The target is the transcription antitermination factor NusG from Maribacter, possibly a single domain of it: MQESNVPLTNLPKWFVLVVKTKREKQVAEILERHGFEIYCPVKKEIRQWSDRKKVIEVPVFQNYLFVRLKESDRDTVFITSHIKKYLYWLGKVAIVRDVEIAVIKEWMTNDNICNIKSSHLQKGKVITIEKGAFKDKEATIHEVRKNELKLVLNGLGIVLLAKIRDVA

The starting binder is a nanobody: DVQLVESGGGLVQAGGSLGLSCAASGTISSIYIMGWYRQAPGKQREMVATSSSSGRISYADSAKGRFTISRDNAKNTVYLQMNSLKPEDTAVYYCNYLQASRYSDSQDYWGQGTQVTVSS

A model of the two together, with the target as the first chain:
Amino acid sequence: MQESNVPLTNLPKWFVLVVKTKREKQVAEILERHGFEIYCPVKKEIRQWSDRKKVIEVPVFQNYLFVRLKESDRDTVFITSHIKKYLYWLGKVAIVRDVEIAVIKEWMTNDNICNIKSSHLQKGKVITIEKGAFKDKEATIHEVRKNELKLVLNGLGIVLLAKIRDVA
Amino acid sequence: DVQLVESGGGLVQAGGSLGLSCAASGTISSIYIMGWYRQAPGKQREMVATSSSSGRISYADSAKGRFTISRDNAKNTVYLQMNSLKPEDTAVYYCNYLQASRYSDSQDYWGQGTQVTVSS
């Protein structure tokens, strides 16, 4: 059978796990070892050590992991005490769309995209939501300024900001 | 506590098939993950396939298309059908039972392991 008829309401979704600080990568590894589909985006940072610099990988989203599950599978993630709960936003469980995860993955692997950082939306101060030049059918990507990108993660109240390298 | 009984290993020629089974008994929670892991000499134990109590199935890349995990909920038993076996599949295969808990670390239970040897 080349196609399947899976009802849309029963499709896996990306949920957000709240995990213990500085355990994001460890928890991601544990979950992956047990067959979960996990995403923990990391970025490289340069840290100063006594007589040299060291490159380390830190999570883009502190304390969060993305896990792709059906609603009925949500309870199976609690296999370590470092996993505290699912994130809720505005009274609902936080959900990230597949296209939003795909955009984040593209940004993390694209050499022309740099300075990626996250920030929380502030209550009562939604500054600007603009449609940008980089559209897809199901994600909201805005070009805030020349060579600047903004991805609004509506399901969890977070914005990613990134820059496109200037080619001069 | 949980006891695991594995069966089905053995010697088989490349291209052949083997079926493994693992029955869990004892204090079985309603939320758990059972699966098959394998360890070749000198290598770390790796996941092969898992099945959760809610029906989620996952495979390692090396197993996709050749291995099938299935579950009999009434018997708390998982099965691994291994087809198109290659010498690289030679390992000790372990059954794992992992209870999910919202309030404490889960405890892994492991079978004693069964040898699968694939000759060229």
């Amino acid at each position: 059978m080349q196609e399947s008829n899976v009802p849309l309401t029963n499709l896996p979704k990306w949920f957000v796990l709240v995990v213990k600080t500085k355990r994001e990568k460890q928890v991601a590894e544990i979950l992956e070892r047990h067959g979960f589909e996990i995403y923990c985006p990391v970025k490289k940072e340069i840290r100063q050590w006594s007589d040299r610099k060291k490159v380390i990988e830190v999570p883009v989203f502190q304390n969060y992991l993305f896990v792709r599950l059906k609603e009925s599978d949500r309870d199976t993630v609690f296999i370590t005490s470092h996993i505290k709960k699912y994130l809720y936003w505005l009274g609902k469980v936080a959900i990230v769309r597949d296209v939003e995860i795909a955009v984040i993955k593209e940004w993390m692997t694209n050499d022309n995209i740099c300075n990626i950082k996250s920030s929380h939306l502030q209550k009562g101060k939604v500054i600007t939501i603009e449609k940008g030049a980089f559209k897809d059918k199901e994600a909201t990507i805005h070009e805030v300024r020349k060579n600047e990108l903004k991805l609004v993660l509506n399901g969890l109240g977070i914005v990613l900001l990134a820059k496109i390298r200037d080619v001069a | 506590d949980v006891q695991l009984v594995e069966s089905g290993g053995g010697l088989v020629q490349a291209g052949g098939s083997l079926g493994l089974s693992c029955a869990a008994s004892g204090t079985i929670s309603s939320i758990y993950i059972m699966g098959w892991y394998r360890q070749a000499p000198g290598k770390q134990r790796e996941m092969v396939a898992t099945s959760s109590s809610s029906g989620r199935i996952s495979y390692a890349d090396s197993a996709k298309g050749r291995f099938t995990i299935s579950r009999d909920n009434a018997k708390n038993t998982v099965y691994l059908q291994m087809n198109s076996l290659k010498p690289e599949d030679t390992a000790v295969y372990y059954c794992n039972y992992l209870q999910a808990s919202r309030y404490s670390d889960s405890q892994d239970y492991w079978g004693q392991g069964t040898q699968v040897t694939v000759s060229s």

Numbering runs sequentially along each chain, not by an antibody scheme. All structures and effects here come from comparing computed models; none is measured.

The binder sits on two helix-and-loop stretches of the target, R33 to F36 and S72 to S81. From CDR1, I31 rests on target D75 and T76, and I33 on target F36. From CDR2, S54 hydrogen-bonds to target D73, and R56 and S58 to the backbone of target G35. Framework Y37 bonds to the backbone of target R33, while CDR3 covers target H34, T76, F78 and I79. This design is the first lead.

## Mutant 1

What happens to binding when the binder carries R102I?

Result: Predicted binding deteriorates sharply. In CDR3, R102 lies against target F78; with isoleucine, no reliable pose emerges. A short, branched hydrocarbon may be a poor substitute for a long, positively charged chain here.

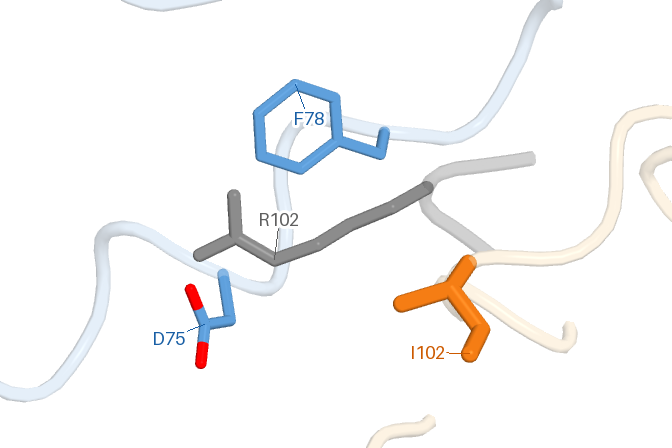
R102I on the lead's pose near target D75 and F78, with the old side chain gray, the new one orange and target residues blue. The close-ups each come from a single predicted structure, whose polar contacts are dashed; the text counts only contacts that most of the models share.

## Mutant 2

Is R56N+R102K+D108N worse at binding than the current lead?

Result: Yes, it is predicted to be far worse, with no dependable pose. Asparagine is probably too short to reproduce R56's contacts with target G35, F36, L69 and D73, but the two CDR3 mutations could also contribute.

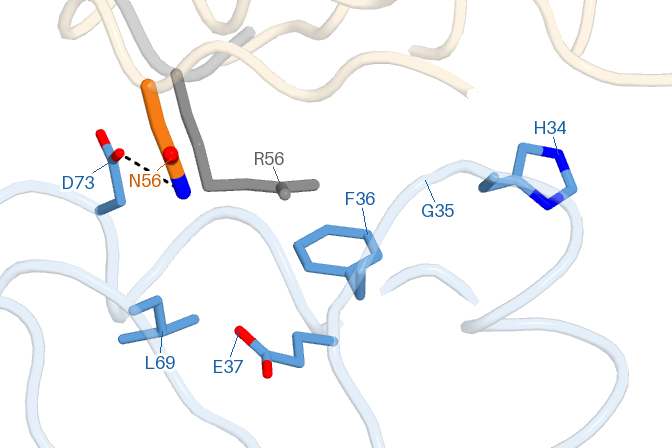
R56N near target G35, F36, L69 and D73.

## Mutant 3

If I order R56S, should I expect better or worse binding than the current lead's?

Result: Worse; predicted binding drops. The model cannot place this mutant confidently. The lone mutation suggests that arginine's packing and hydrogen bond matter when nothing else replaces them.

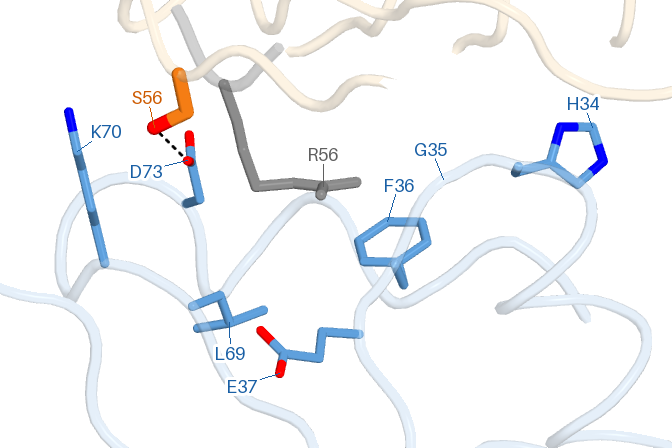
R56S near target G35, F36, L69 and D73.

## Mutant 4

Does S54F+R102F+S106Y improve complementarity with the target?

Result: No, modelled binding worsens greatly, and the pose is uncertain. Three aromatic rings arrive at once. Phenylalanine cannot make S54's hydrogen bond to target D73, and tyrosine may crowd target I79, where S106 sits.

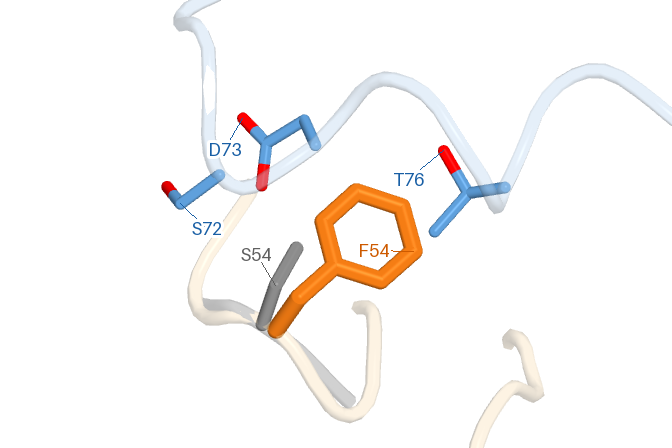
S54F on the lead's pose, near target S72, D73 and T76.

## Mutant 5

How does binding respond to D108E?

Result: Binding probably improves. In CDR3, D108 only grazes target H34, whereas E108 hydrogen-bonds to it. One extra methylene apparently brings the carboxylate within reach. This mutant becomes the current lead.

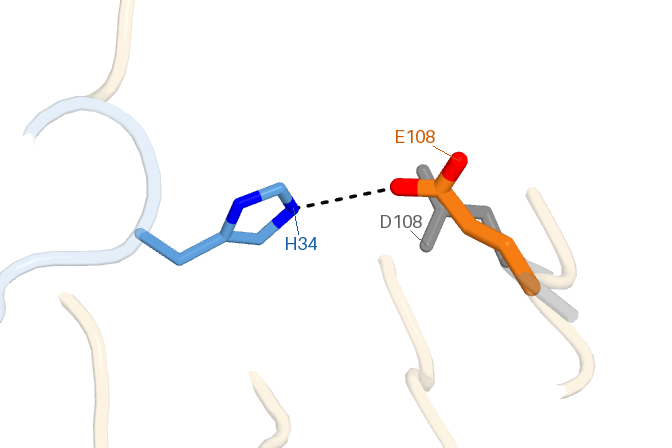
D108E beside target H34.

## Mutant 6

Is S52T a poorer binder than the current lead?

Result: No, it is predicted to be about equivalent. In CDR2, S52 skims target D73 and T76. Threonine rests against target T76, but the added methyl seems too little to matter. The lead keeps serine.

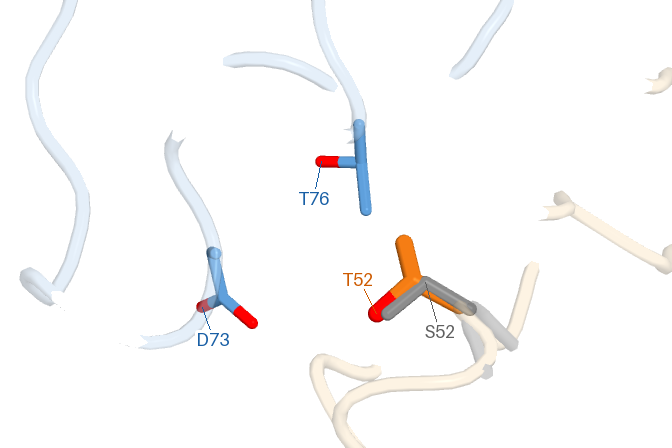
S52T beside target D73 and T76.

## Mutant 7

Would I33V+S54T+A100M be a better or worse order than the current lead?

Result: Much worse in the prediction, which finds no trustworthy pose. Valine shortens the side chain facing target F36, threonine adds a branch beside target D73, and methionine adds bulk against target T76. Any of these could be responsible.

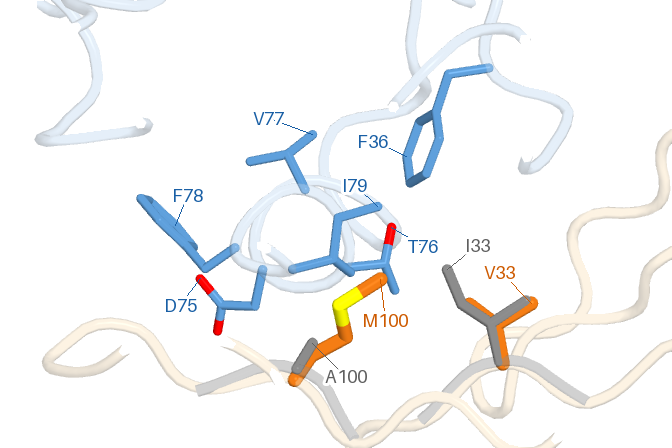
A100M and I33V on the lead's pose, near target F36, T76, F78 and I79.

## Mutant 8

Does S54G+R102W+S106D make for a better fit?

Result: No, predicted binding falls steeply, with no settled pose. Glycine removes the hydroxyl facing target D73, and tryptophan puts a large ring by target F78. In the current lead, S106 bonds to the backbone of target I79, where a negative charge may be unwelcome.

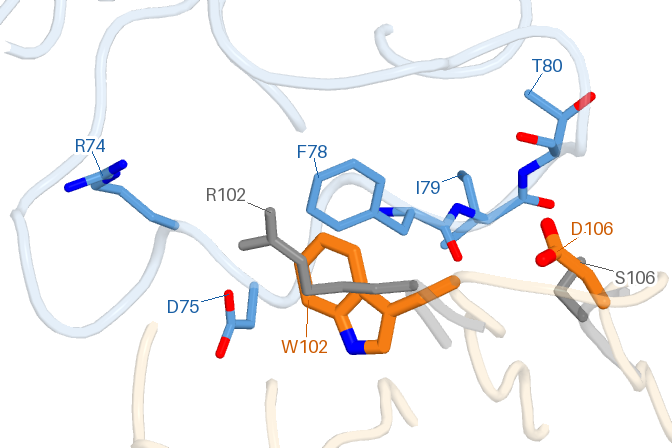
R102W and S106D on the lead's pose, near target D75, F78, I79 and T80.

## Mutant 9

What does S52N+R56Y+S58D do to binding?

Result: Binding probably deteriorates greatly. The binder adopts a different pose. N52 bonds to the backbone of target F78, Y56 trades target F36 and D73 for H34 and I79, and D58 lacks serine's bond to target G35. The new contacts apparently do not make up for the old arrangement.

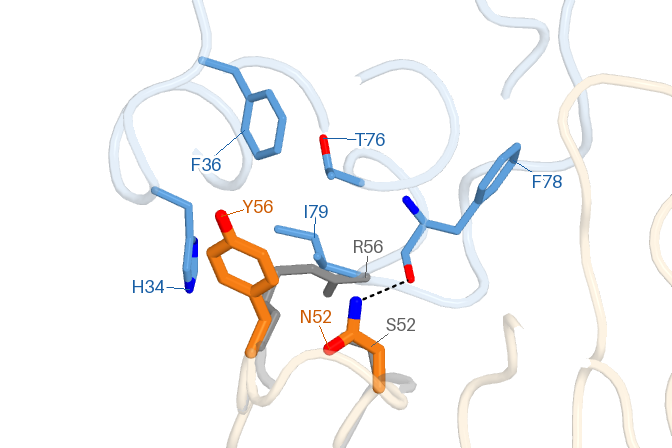
R56Y and S52N near target H34, F36, F78 and I79, with the old binder laid onto the new pose.

## Mutant 10

Does R56Y+N96D+S101A bind less well than the current lead?

Result: Yes, far less well by prediction, and its placement is unreliable. Position 56 loses its charge near target D73, and position 96 gains one by target H34. S101 bonds to target F78 backbone to backbone, which alanine could in principle preserve, so the cause is unclear.

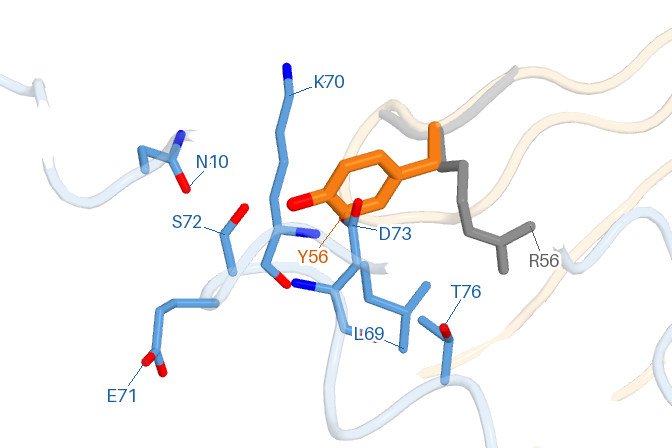
R56Y on the lead's pose, near target L69, S72, D73 and T76.

## Mutant 11

I'm considering ordering S52N+S58W+S106F. How does it compare with the current lead?

Result: It is expected to bind far worse. The binder moves to another patch, where N52 bonds to the backbone of target I46, W58 meets target R47 and Q48, and F106 finds no steady partner. The serine bonds to target G35 and I79 are gone, and may have helped hold the original pose.

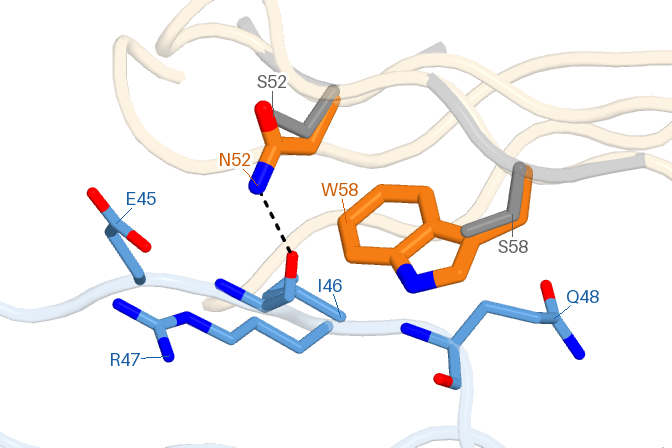
S58W and S52N near target I46, R47 and Q48, with the old binder laid onto the new pose.

## Mutant 12

Does T50Y improve complementarity at the interface?

Result: No, computed binding worsens severely, leaving no convincing pose. In CDR2, T50 lightly touches target H34 and G35. A light contact need not mean spare room, and the ring probably does not fit.

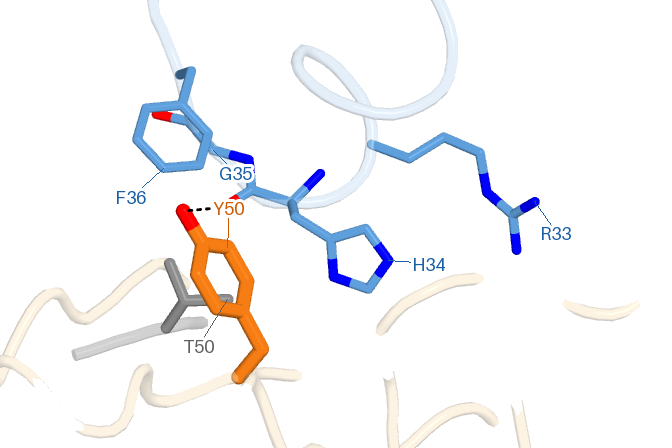
T50Y near target R33, H34, G35 and F36.

## Mutant 13

What happens when the binder carries I31V+A100I+S106T?

Result: Binding probably deteriorates a great deal. I100 extends its contacts from target T76 to F78 and I79, but the pose shifts. V31 loses target D75, while T106 and the unchanged S101 lose their bonds to the backbone of target I79 and F78. Extra bulk may push CDR3 out of register, though no mutation is tested alone.

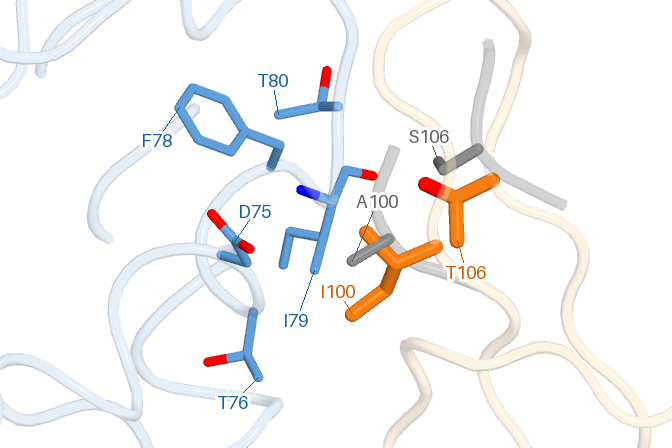
A100I and S106T near target T76, F78 and I79.

## Mutant 14

Is R56L+Q99E+S101Q worse than the current lead?

Result: Yes, far worse in the model, which settles on no clear pose. Leucine removes the positive charge near target D73, and glutamine enlarges the residue bonded to target F78. Q99 has no steady target contact to explain any effect of glutamate.

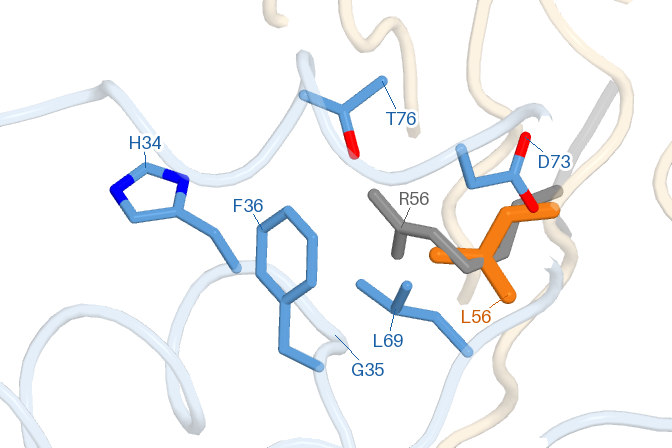
R56L near target G35, F36, L69 and D73.

## Mutant 15

Should an order of S52L+R56G+R102K bind better or worse than the current lead?

Result: Better; predicted binding improves. Where S52 made glancing contacts, L52 packs against target F36, D73 and T76. G56 bonds through its backbone to target D73, K102 retains the contact with target F78, and T50 gains a bond to the backbone of target H34. Leucine plausibly takes over arginine's packing, which would explain why R56 is dispensable here. All three mutations join the lead.

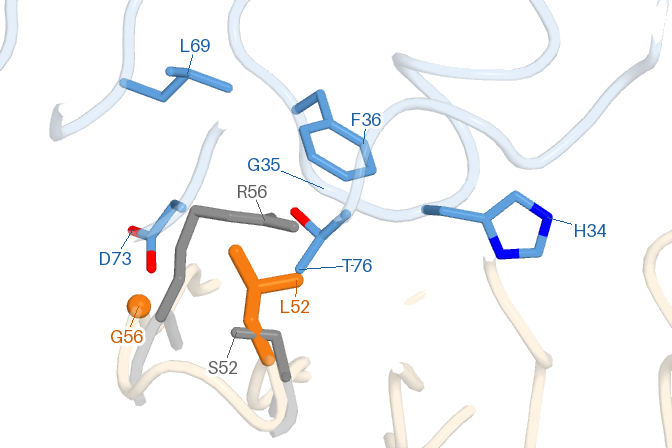
R56G and S52L near target F36, D73 and T76.

## Mutant 16

Does I33F+T50Y+Q99I fit the target more closely?

Result: No, binding is predicted to be much weaker, without a credible pose. All three add bulk or branching, by target F36, H34 and F78 respectively. Tyrosine also replaces the threonine now bonded to target H34. T50Y was damaging alone, so it may suffice to explain this.

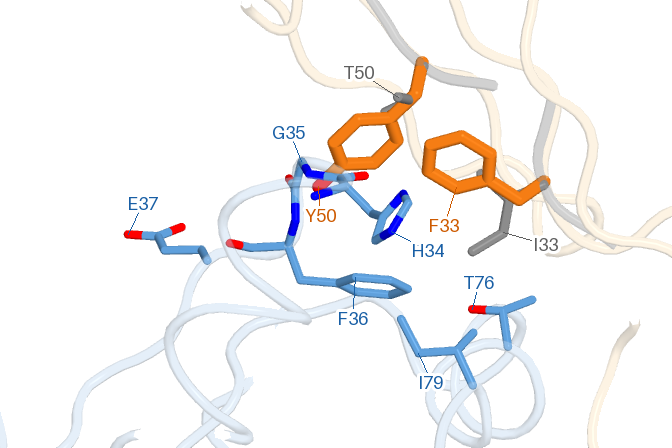
I33F and T50Y on the lead's pose, near target H34, G35, F36 and I79.

## Mutant 17

How does binding change with Y32N+L98A+S104G?

Result: Binding probably improves. A98 only brushes target H34 and I79, which L98 packed against, but binder I33 now reaches target I79 and T50 packs on target H34. In CDR1, N32 gains a light touch on target T76, while position 104 still has no steady contact. Trimming leucine may let its neighbours settle closer, though the credit cannot be divided. All three mutations are kept.

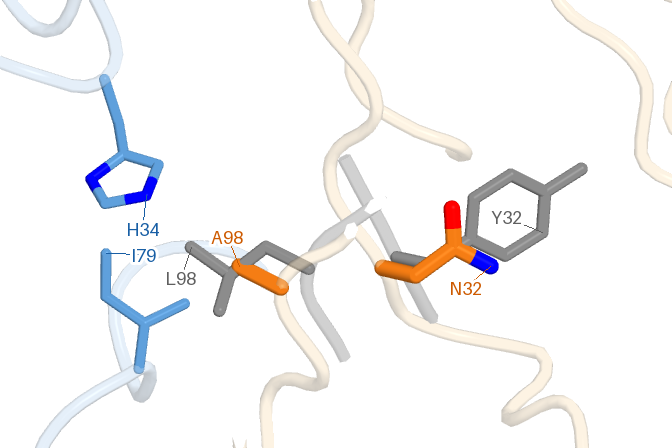
L98A and Y32N, shown with target H34 and I79.

## The final design

The best design is mutant 17, carrying Y32N+S52L+R56G+L98A+R102K+S104G+D108E. It is predicted to bind far better than the start, with a confidently modelled interface.

Its sequence is: DVQLVESGGGLVQAGGSLGLSCAASGTISSINIMGWYRQAPGKQREMVATSLSSGGISYADSAKGRFTISRDNAKNTVYLQMNSLKPEDTAVYYCNYAQASKYGDSQEYWGQGTQVTVSS

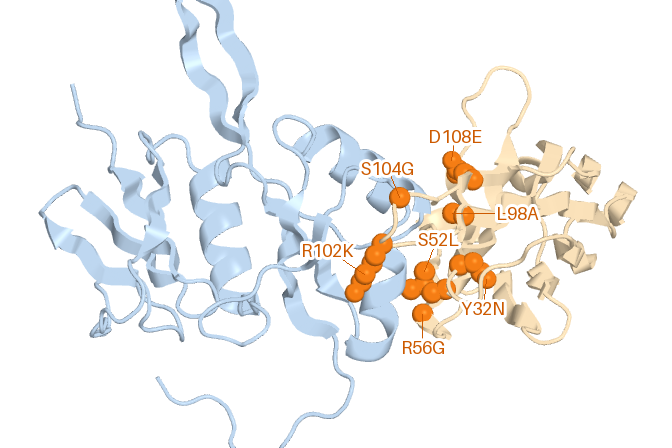
The final complex, with the target pale blue, the binder pale orange and side chains that differ from the start as orange spheres.

## What this target wants

The predictions favor aliphatic side chains at binder positions 31, 33 and 52, covering target F36, D73, D75, T76 and I79. They favor small hydroxyl residues for hydrogen bonds: T50, S58 and S106 to the backbone of target H34, G35 and I79, and S54 to target D73. Binder Y37 and the backbone of S101 hold the backbone of target R33 and F78.

Position 108 does better with glutamate, long enough to reach target H34, and position 102 suits arginine or lysine against target F78. Glycine at 56 is favored in company with L52, and small residues at 98 and 100 appear to let the surfaces meet.

The models argue against tyrosine at 50, isoleucine at 102, and replacing R56 without substitute packing. Every mutant that introduces an aromatic ring fares much worse, although most carry other mutations too. Added contacts seem to help only when the existing pose and its backbone hydrogen bonds largely survive.